# A nanobody against a Bacteroidota Nudix hydrolase domain

The target is a Nudix hydrolase domain-containing protein from Bacteroidota: MPLFNIRVYGILLDSQQRLLVSDEFIRGAYITKLPGGGLEFGEGTRDCLKREFKEETGLDVTIGEHFYTTDFFQISAFNQKDQIISIYYRVHAEEPIPLETKTKAFDLSPEQTSNPNGESEVFRWVHWNELNADAVTLPIDKVVIELLKKR

The starting binder is a 125-residue nanobody (VHH): QVQLQESGGGLVQAGGSLRLSCAASGRTFSLYSMGWFRQAPGKEREFVAAIQSGPGITKYVDSVKGRFTISRDNSKNTVYLEMNSLKPEDTAVYYCGAGQNPFFDQGDPKNYDYWGQGTQVTVSS

Co-folded model of the target and the binder:
Amino acid sequence: MPLFNIRVYGILLDSQQRLLVSDEFIRGAYITKLPGGGLEFGEGTRDCLKREFKEETGLDVTIGEHFYTTDFFQISAFNQKDQIISIYYRVHAEEPIPLETKTKAFDLSPEQTSNPNGESEVFRWVHWNELNADAVTLPIDKVVIELLKKR
Amino acid sequence: QVQLQESGGGLVQAGGSLRLSCAASGRTFSLYSMGWFRQAPGKEREFVAAIQSGPGITKYVDSVKGRFTISRDNSKNTVYLEMNSLKPEDTAVYYCGAGQNPFFDQGDPKNYDYWGQGTQVTVSS
Repeated sequence: MPLFNIRVYGILLDSQQRLLVSDEFIRGAYITKLPGGGLEFGEGTRDCLKREFKEETGLDVTIGEHFYTTDFFQISAFNQKDQIISIYYRVHAEEPIPLETKTKAFDLSPEQTSNPNGESEVFRWVHWNELNADAVTLPIDKVVIELLKKR
Repeated sequence: QVQLQESGGGLVQAGGSLRLSCAASGRTFSLYSMGWFRQAPGKEREFVAAIQSGPGITKYVDSVKGRFTISRDNSKNTVYLEMNSLKPEDTAVYYCGAGQNPFFDQGDPKNYDYWGQGTQVTVSS
């Protein structure tokens, strides 16, 4: 039985005009996404995003304005079953941002990719001048990057 | 909808080089993982190389590693296959394919939704 799955993601641009992305290994696939995750019962979308940022990056962030919510049908690329609604907020973090980041895409250790059923991630900054739809993997995130570059 | 057109094939001596191009028509090229496959007479279509729709992941069949390089230029809606140190066994029709789901095995032709018509590569001894 297909389910609705609500995902909440953050657009964190730092003072150097760099967008924070997550390079993830998810059950054998390599996906670059914005930080965030699934909404849990009992929390609002802004609280969800704050929780996800803390869990994934260790950062205590401020959730800013809503940026985009998907208004078209999308099915989970992961399971080809659930209908996804994706919600994007701008996110702010106090600088200097104390987060370890990598300089090349998917700079994951062998240990992080050794389990084909596992999930792992590293973070990377993408500079505004190099930012386009190719900086992310999934179609909806590409739409969001294009919108971000226009606004 | 994506339409794909391969070019750059031809006759080359063993040890030589060719660069194949696959031009895509459509605004959604950046959404697709792109793959090169080849088919020799009397054989099944075989995976050669793939490049993901996002950052930096490429995959190659073992027999071409170190000799072939896949790349893409999304500003030109084009994927390339740089083929060096060519061998007679590389002789085949080379097809370009486009697929949308990064969770699917990029080496499996069943996971590609759109195909070009192919370009012939012939490597003489």

Residues are numbered sequentially along each chain, not by an antibody scheme. All structures and binding effects here are computational predictions, and none was measured.

The site on the target combines strand residues (I26, A29 to T32, R124), loop residues (A77, F78, Q80, A105, F106, V136 to L138) and helical residues (A133 to A135, P139, K142). It offers nonpolar side chains, accessible backbone groups and charges such as D134 and K142.

At the start, binder L31 in CDR1 rests on target P139 and K142. In CDR2, Q52 hydrogen-bonds to the backbone of target Y30, S53 bonds to target T137 and K142, and P55 and I57 make packing contacts. Framework N74 hydrogen-bonds to target D134, and N101 in CDR3 touches target A77.

Each step makes one or two script-chosen swaps in the template, the best design so far, and is compared with it. Swaps always refer to the binder.

## Step 1: F29L and S53L

With F29L in CDR1 and S53L in CDR2, the nanobody is predicted to bind far more weakly. Binder F29 has no steady target contact, whereas S53 hydrogen-bonds to the backbone of target T137 and, through its own backbone, to target K142. Leucine lacks serine's hydroxyl and needs more room. That may matter, but the variant has no reliable pose and the two effects cannot be separated.

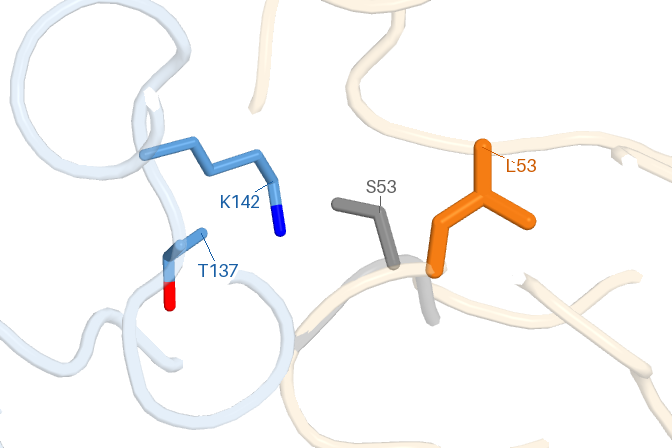
S53L beside target T137 and K142, with the old side chain in gray, the new one in orange and target residues in blue. Each close-up shows one of several predicted models, with close polar atoms joined by dashes; the text goes by what most predictions agree on, which may be fewer bonds.

## Step 2: N101I

Predicted binding is reduced by N101I in CDR3. The asparagine lies against target A77, while the isoleucine variant cannot be placed with confidence. A greasier residue might seem a good partner for alanine, but the amide or the shape of asparagine apparently suits this loop better.

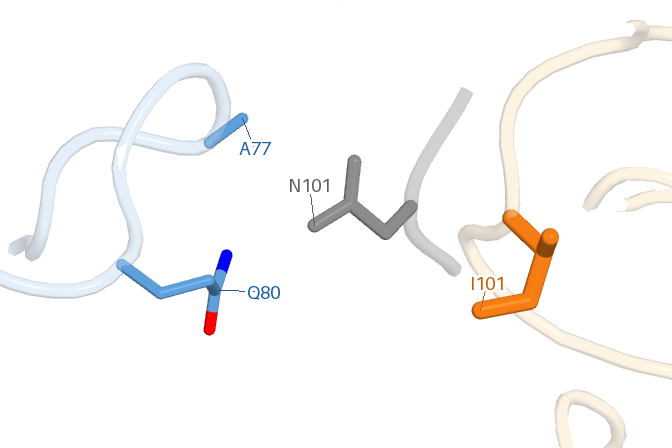
N101I overlaid on the template's pose, near target A77 and Q80.

## Step 3: P55F and I57E

The CDR2 pair P55F and I57E is predicted to destabilize the complex greatly. Binder P55 fits against target T32, A135 and V136, and binder I57 against target Y30 and F106. Phenylalanine replaces a compact ring with a bulky one, and glutamate brings charge to an aromatic surface. Either could explain why no dependable pose emerges.

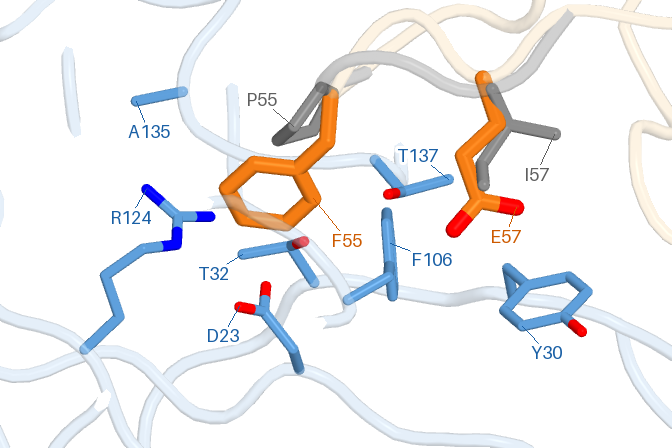
P55F and I57E overlaid on the template's pose, with target Y30, T32, F106 and A135 among the residues drawn.

## Step 4: F29L and K110E

Computed binding goes up with F29L in CDR1 and K110E in CDR3, and this design becomes the template. Neither position contacts the target steadily, before or after. Target K142 even loses its packing with binder L31 and its bond to the backbone of binder S53, so the contacts do not explain the gain. Since F29L is tolerated here, S53L is the likelier cause of the loss in step 1.

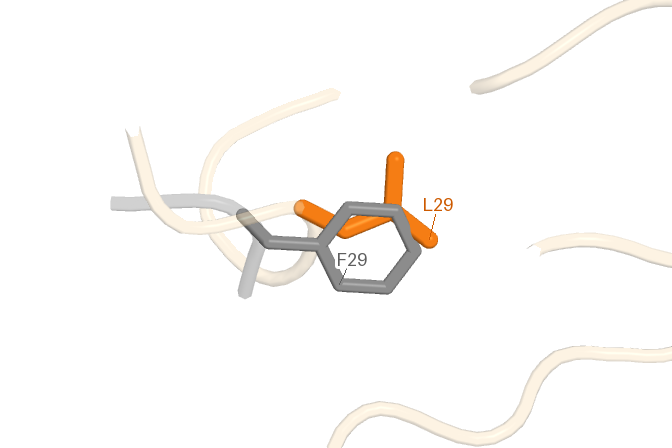
F29L, with no target residue close enough to be drawn.

## Step 5: G54L and N101G

The modelled interaction gets much weaker with G54L in CDR2 and N101G in CDR3. Binder G54 only grazes target D134, V136, T137 and K142, but a leucine there may have nowhere to go. Binder N101, which in this template hydrogen-bonds to the backbone of target A77, loses its whole side chain. The variant's placement is uncertain, and either swap could be responsible.

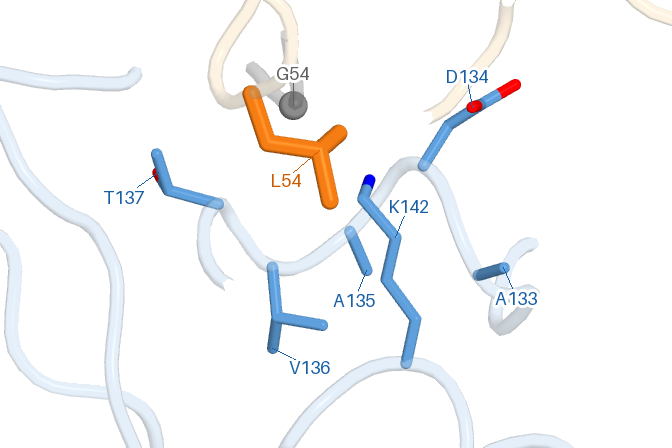
G54L overlaid on the template's pose, near target D134, V136, T137 and K142.

## Step 6: P55I and F103Y

Combining P55I in CDR2 with F103Y in CDR3 sharply reduces predicted binding. Binder F103 sits in a nonpolar patch formed by target I26, A29, I31, A77 and F78, where a tyrosine hydroxyl might find neither space nor a partner. Isoleucine at 55 gives up the rigid ring that meets target T32, A135 and V136. Both explanations remain tentative, as the model finds no convincing pose.

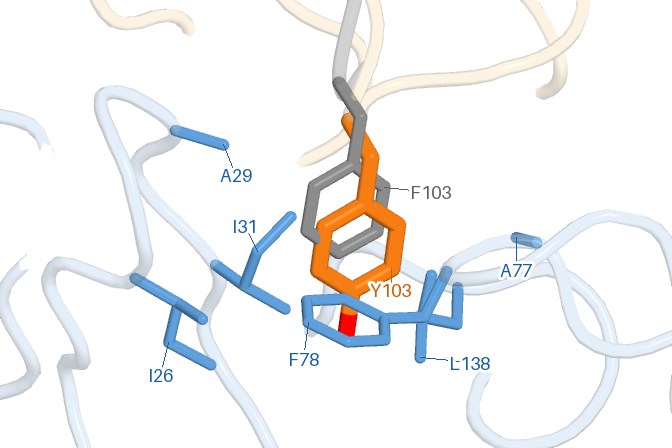
F103Y among target I26, A29, I31, A77, F78 and L138.

## Step 7: S53L

On its own, S53L in CDR2 makes computed binding go down steeply and leaves no well-defined pose. The template's serine hydrogen-bonds to target K142 and to the backbone of target T137. This single swap supports the suspicion from step 1: the position seems to need a small polar side chain.

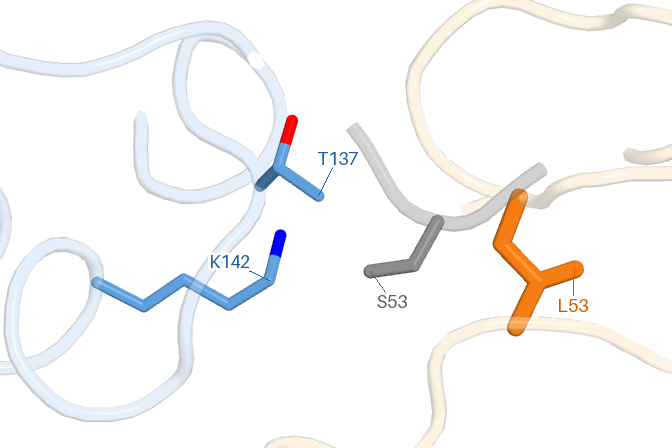
S53L next to target T137 and K142.

## Step 8: G56P

G56P in CDR2 is predicted to stabilize the complex and is carried into the template. Neither the glycine nor the proline has a lasting target contact. Proline restricts backbone motion, so it may hold the neighboring binder residues P55 and I57 in a shape suited to the target, although the contacts cannot confirm this.

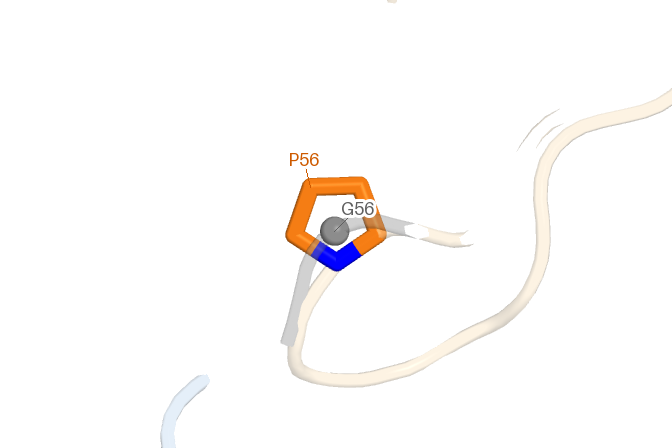
G56P, with no target residue near enough to appear.

## Step 9: S53I and F103I

The variant carrying S53I in CDR2 and F103I in CDR3 is predicted to bind much more weakly. Isoleucine at 53 cannot reproduce serine's side-chain hydrogen bonding beside target T137 and K142. At 103, it offers less surface than phenylalanine to the nonpolar patch around target I31 and F78. No trustworthy pose remains to show how the loss is shared.

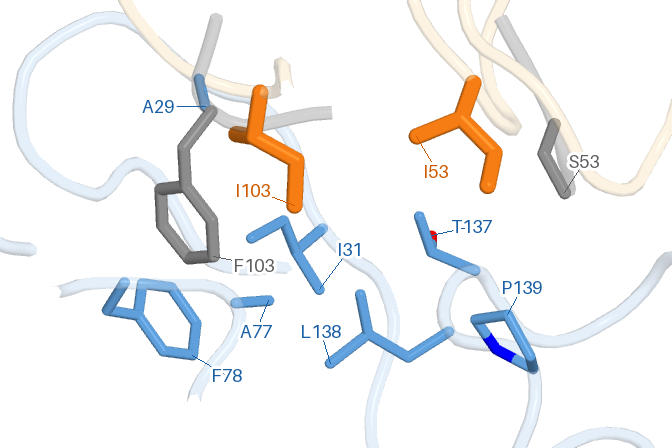
S53I and F103I, with target A29, I31, A77, F78 and T137 among the residues drawn.

## Step 10: S30I and F104P

Predicted binding is greatly reduced by S30I in CDR1 together with F104P in CDR3, and the binder's position becomes uncertain. The backbone of binder S30 hydrogen-bonds to target K142, a charged setting that may suit isoleucine poorly. Binder F104 leans on target Q80. Proline there removes the aromatic ring and could also bend the loop that carries F103.

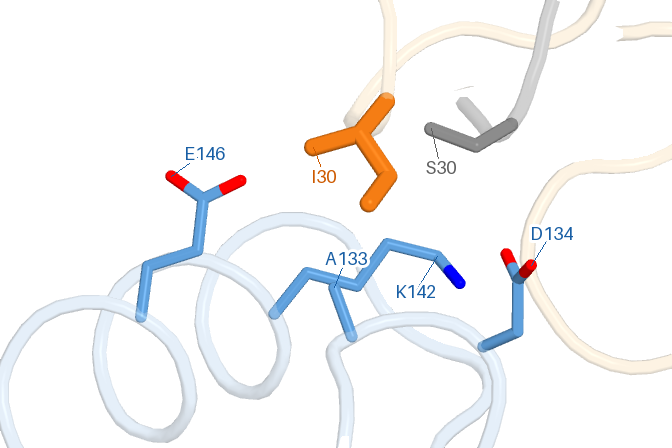
S30I near target A133, D134, K142 and E146.

## Step 11: I57L and F103I

With I57L in CDR2 and F103I in CDR3, the modelled interaction gets weaker. Binder L57 still meets target Y30 and F106. Binder I103 keeps target A29, I31, A77 and F78, but no longer reaches I26. Elsewhere, binder S53 loses its bond to the target T137 backbone, binder P102 leaves target I31, and binder F104 leaves target Q80. A smaller residue at 103 may loosen the whole fit, though I57L could contribute.

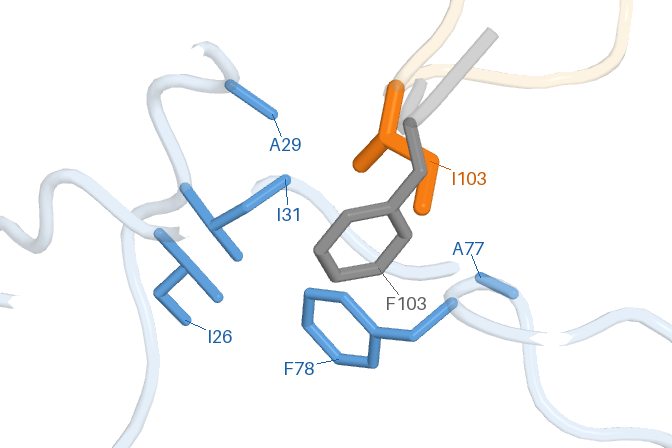
F103I among target I26, A29, I31, A77 and F78.

## Step 12: S30Y and I57F

Computed binding goes down a long way with S30Y in CDR1 and I57F in CDR2. Tyrosine adds bulk where the backbone of binder S30 bonds to target K142. Phenylalanine at 57 could in principle stack with target Y30 and F106, but may not fit the space that isoleucine fills. Without a credible pose, crowding at either position is only an inference.

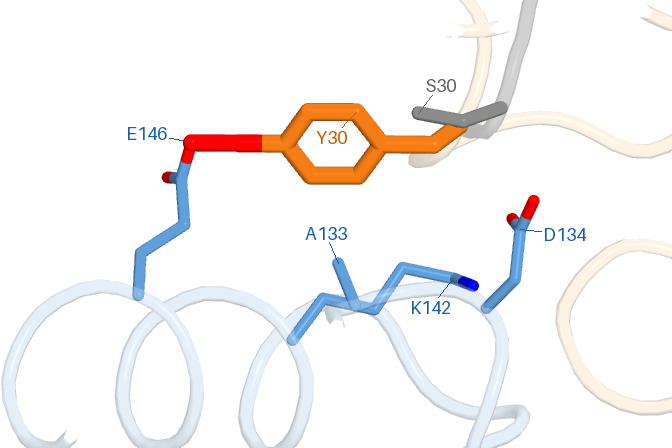
S30Y beside target A133, D134, K142 and E146.

## Step 13: P102D and F103R

The adjacent CDR3 swaps P102D and F103R are predicted to destabilize the complex severely, and the model settles on no clear arrangement. Binder P102 nestles against target I31, T137 and L138, next to the patch occupied by binder F103. Both replacements are charged, and taking them out of water to cover this largely nonpolar surface is probably costly.

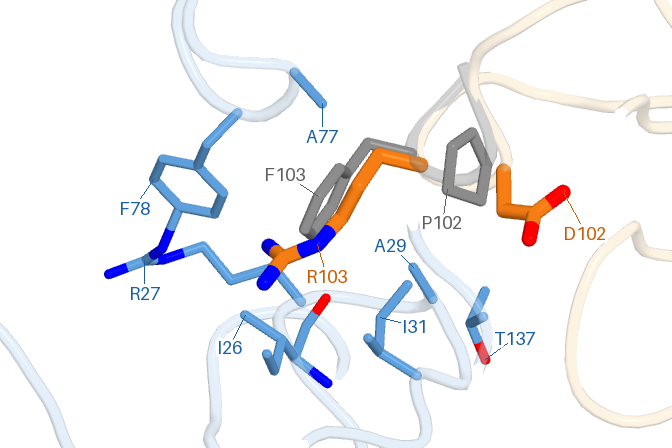
P102D and F103R overlaid on the template's pose, with target I26, I31, F78 and T137 among the residues drawn.

## Step 14: S53L

S53L, now tested in the template containing P56, reduces predicted binding. This time a pose survives, with the leucine only brushing target T137 and K142, the serine's hydrogen-bond partners. The surrounding interface shifts. Binder S30 and N74 lose their bonds to target K142 and D134, respectively, and binder P102 leaves target T137.

In exchange, binder L29 packs against target K142, binder Y32 meets target T137, and binder R72 forms a salt bridge with target D134. These new contacts evidently do not make up for what is lost.

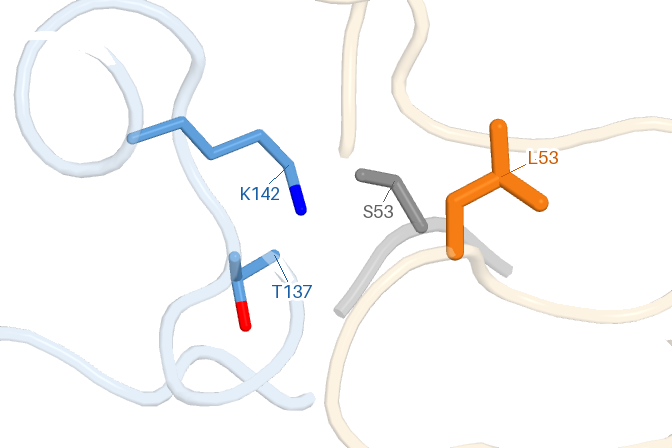
S53L alongside target T137 and K142.

## Step 15: S30N and G107R

With S30N in CDR1 and G107R in CDR3, the nanobody is predicted to bind more tightly, and both swaps enter the template. Binder N30 hydrogen-bonds to target D134, replacing the backbone bond from S30 to target K142. An amide is a good donor for a carboxylate, which makes this a plausible source of the gain. Position 107 has no steady target contact as either residue, but an indirect contribution cannot be excluded.

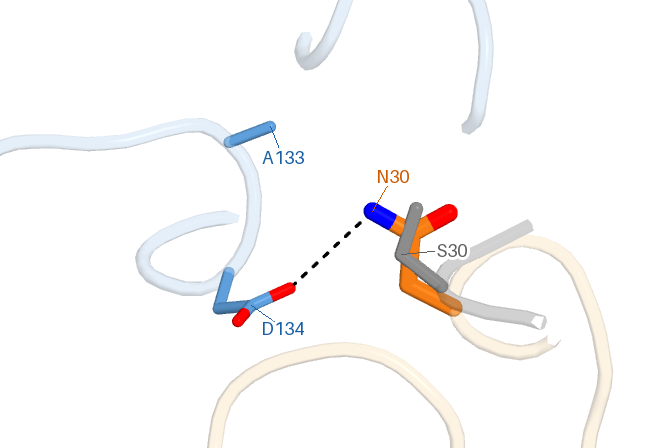
S30N near target A133 and D134.

## Step 16: N101S and P102D

The modelled interaction gets far weaker with N101S and P102D in CDR3. Binder N101 both packs against target A77 and bonds to its backbone, and serine may be too short to do the same. Aspartate at 102 again brings charge to the surface of target I31, T137 and L138. The pose is unresolved, and neither swap can be singled out.

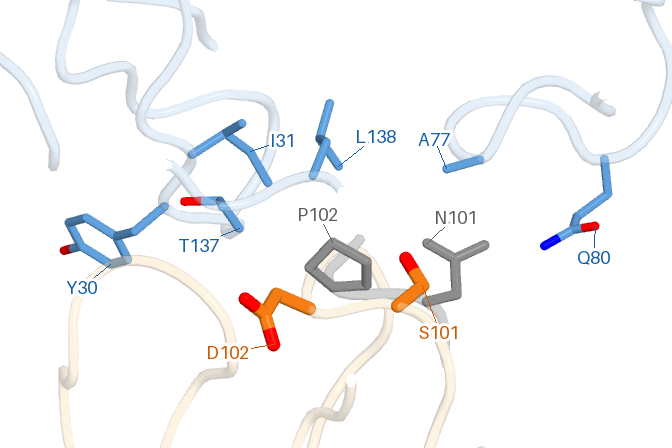
N101S and P102D overlaid on the template's pose, near target I31, A77, T137 and L138.

## Step 17: S53D and F103R

S53D in CDR2 and F103R in CDR3 together reduce predicted binding heavily, leaving no reliable pose. Aspartate might pair with target K142, but it cannot donate a hydrogen bond to the target T137 backbone as serine can. Any benefit from its charge may also be masked by the arginine, a poor match for the nonpolar target residues around binder position 103.

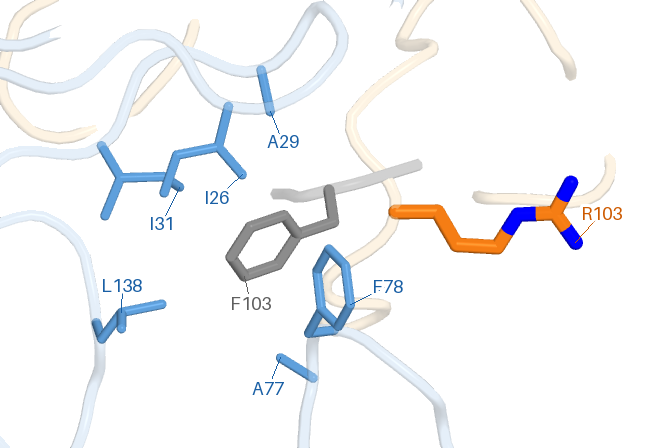
F103R overlaid on the template's pose, among target I26, A29, I31, A77, F78 and L138.

## Step 18: S53N and N101T

The design with S53N in CDR2 and N101T in CDR3 is predicted to bind far more weakly and cannot be positioned with confidence. Both swaps preserve polarity but alter reach: asparagine is longer than the serine bonded to target T137 and K142, and threonine is shorter than the asparagine bonded to target A77. For at least one of these positions, geometry appears to matter as well as polarity.

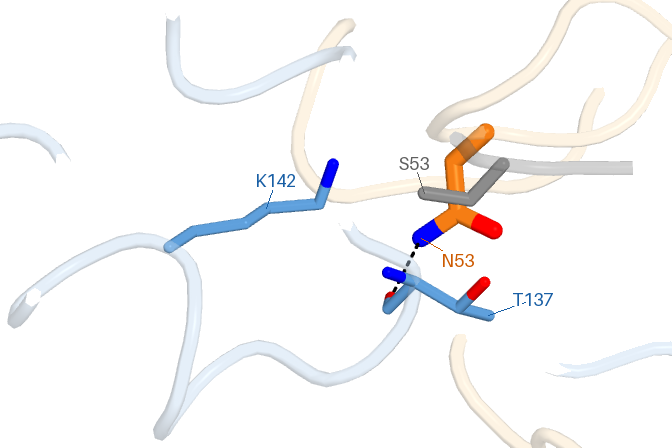
S53N close to target T137 and K142.

## The final design

The best design overall is the template from step 15: QVQLQESGGGLVQAGGSLRLSCAASGRTLNLYSMGWFRQAPGKEREFVAAIQSGPPITKYVDSVKGRFTISRDNSKNTVYLEMNSLKPEDTAVYYCGAGQNPFFDQRDPENYDYWGQGTQVTVSS

It carries F29L, S30N, G56P, G107R and K110E, has a confidently modelled interface, and is predicted to bind far more tightly than the starting nanobody. Among the changed residues, only N30 contacts the target steadily.

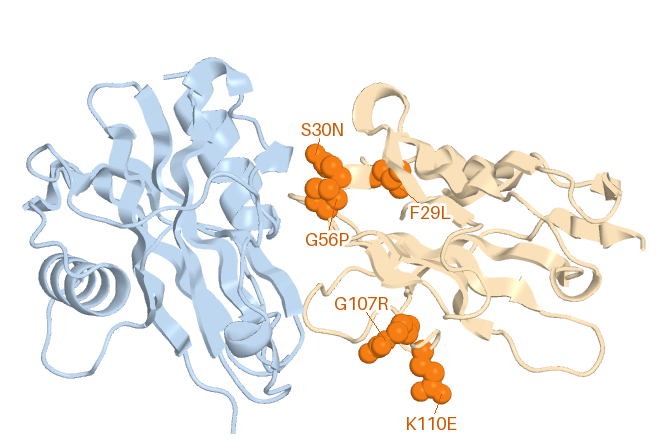
The final complex, with the target in pale blue, the binder in pale orange and side chains that differ from the start as orange spheres.

## What this target wants from a binder

The predictions favor nonpolar packing flanked by well-placed hydrogen bonds. In CDR3, that means phenylalanine at 103 for target I26, A29, I31, A77 and F78, proline at 102 for target I31, T137 and L138, and phenylalanine at 104 for target Q80. In CDR2, compact P55 and aliphatic I57 cover the target surface around Y30, T32, F106, A135 and V136. These preferences come from paired swaps, so each is provisional.

The clearest evidence is for two polar binder residues, each tested alone: S53, which bonds to target K142 and the T137 backbone, and N101, which bonds to the backbone of target A77. The favored design also presents N30 and N74 to target D134, Q52 to the backbone of target Y30, and L31 to target P139, although the last three binder residues were never varied.

The predictions argue against replacing S53 or N101 with larger hydrophobic residues and, more tentatively, against charge at binder positions 57, 102 and 103 or hydrophobic bulk at 30, 54 and 55. They favor preserving the CDR2 and CDR3 contacts while adjusting the positions around them, as with proline at 56.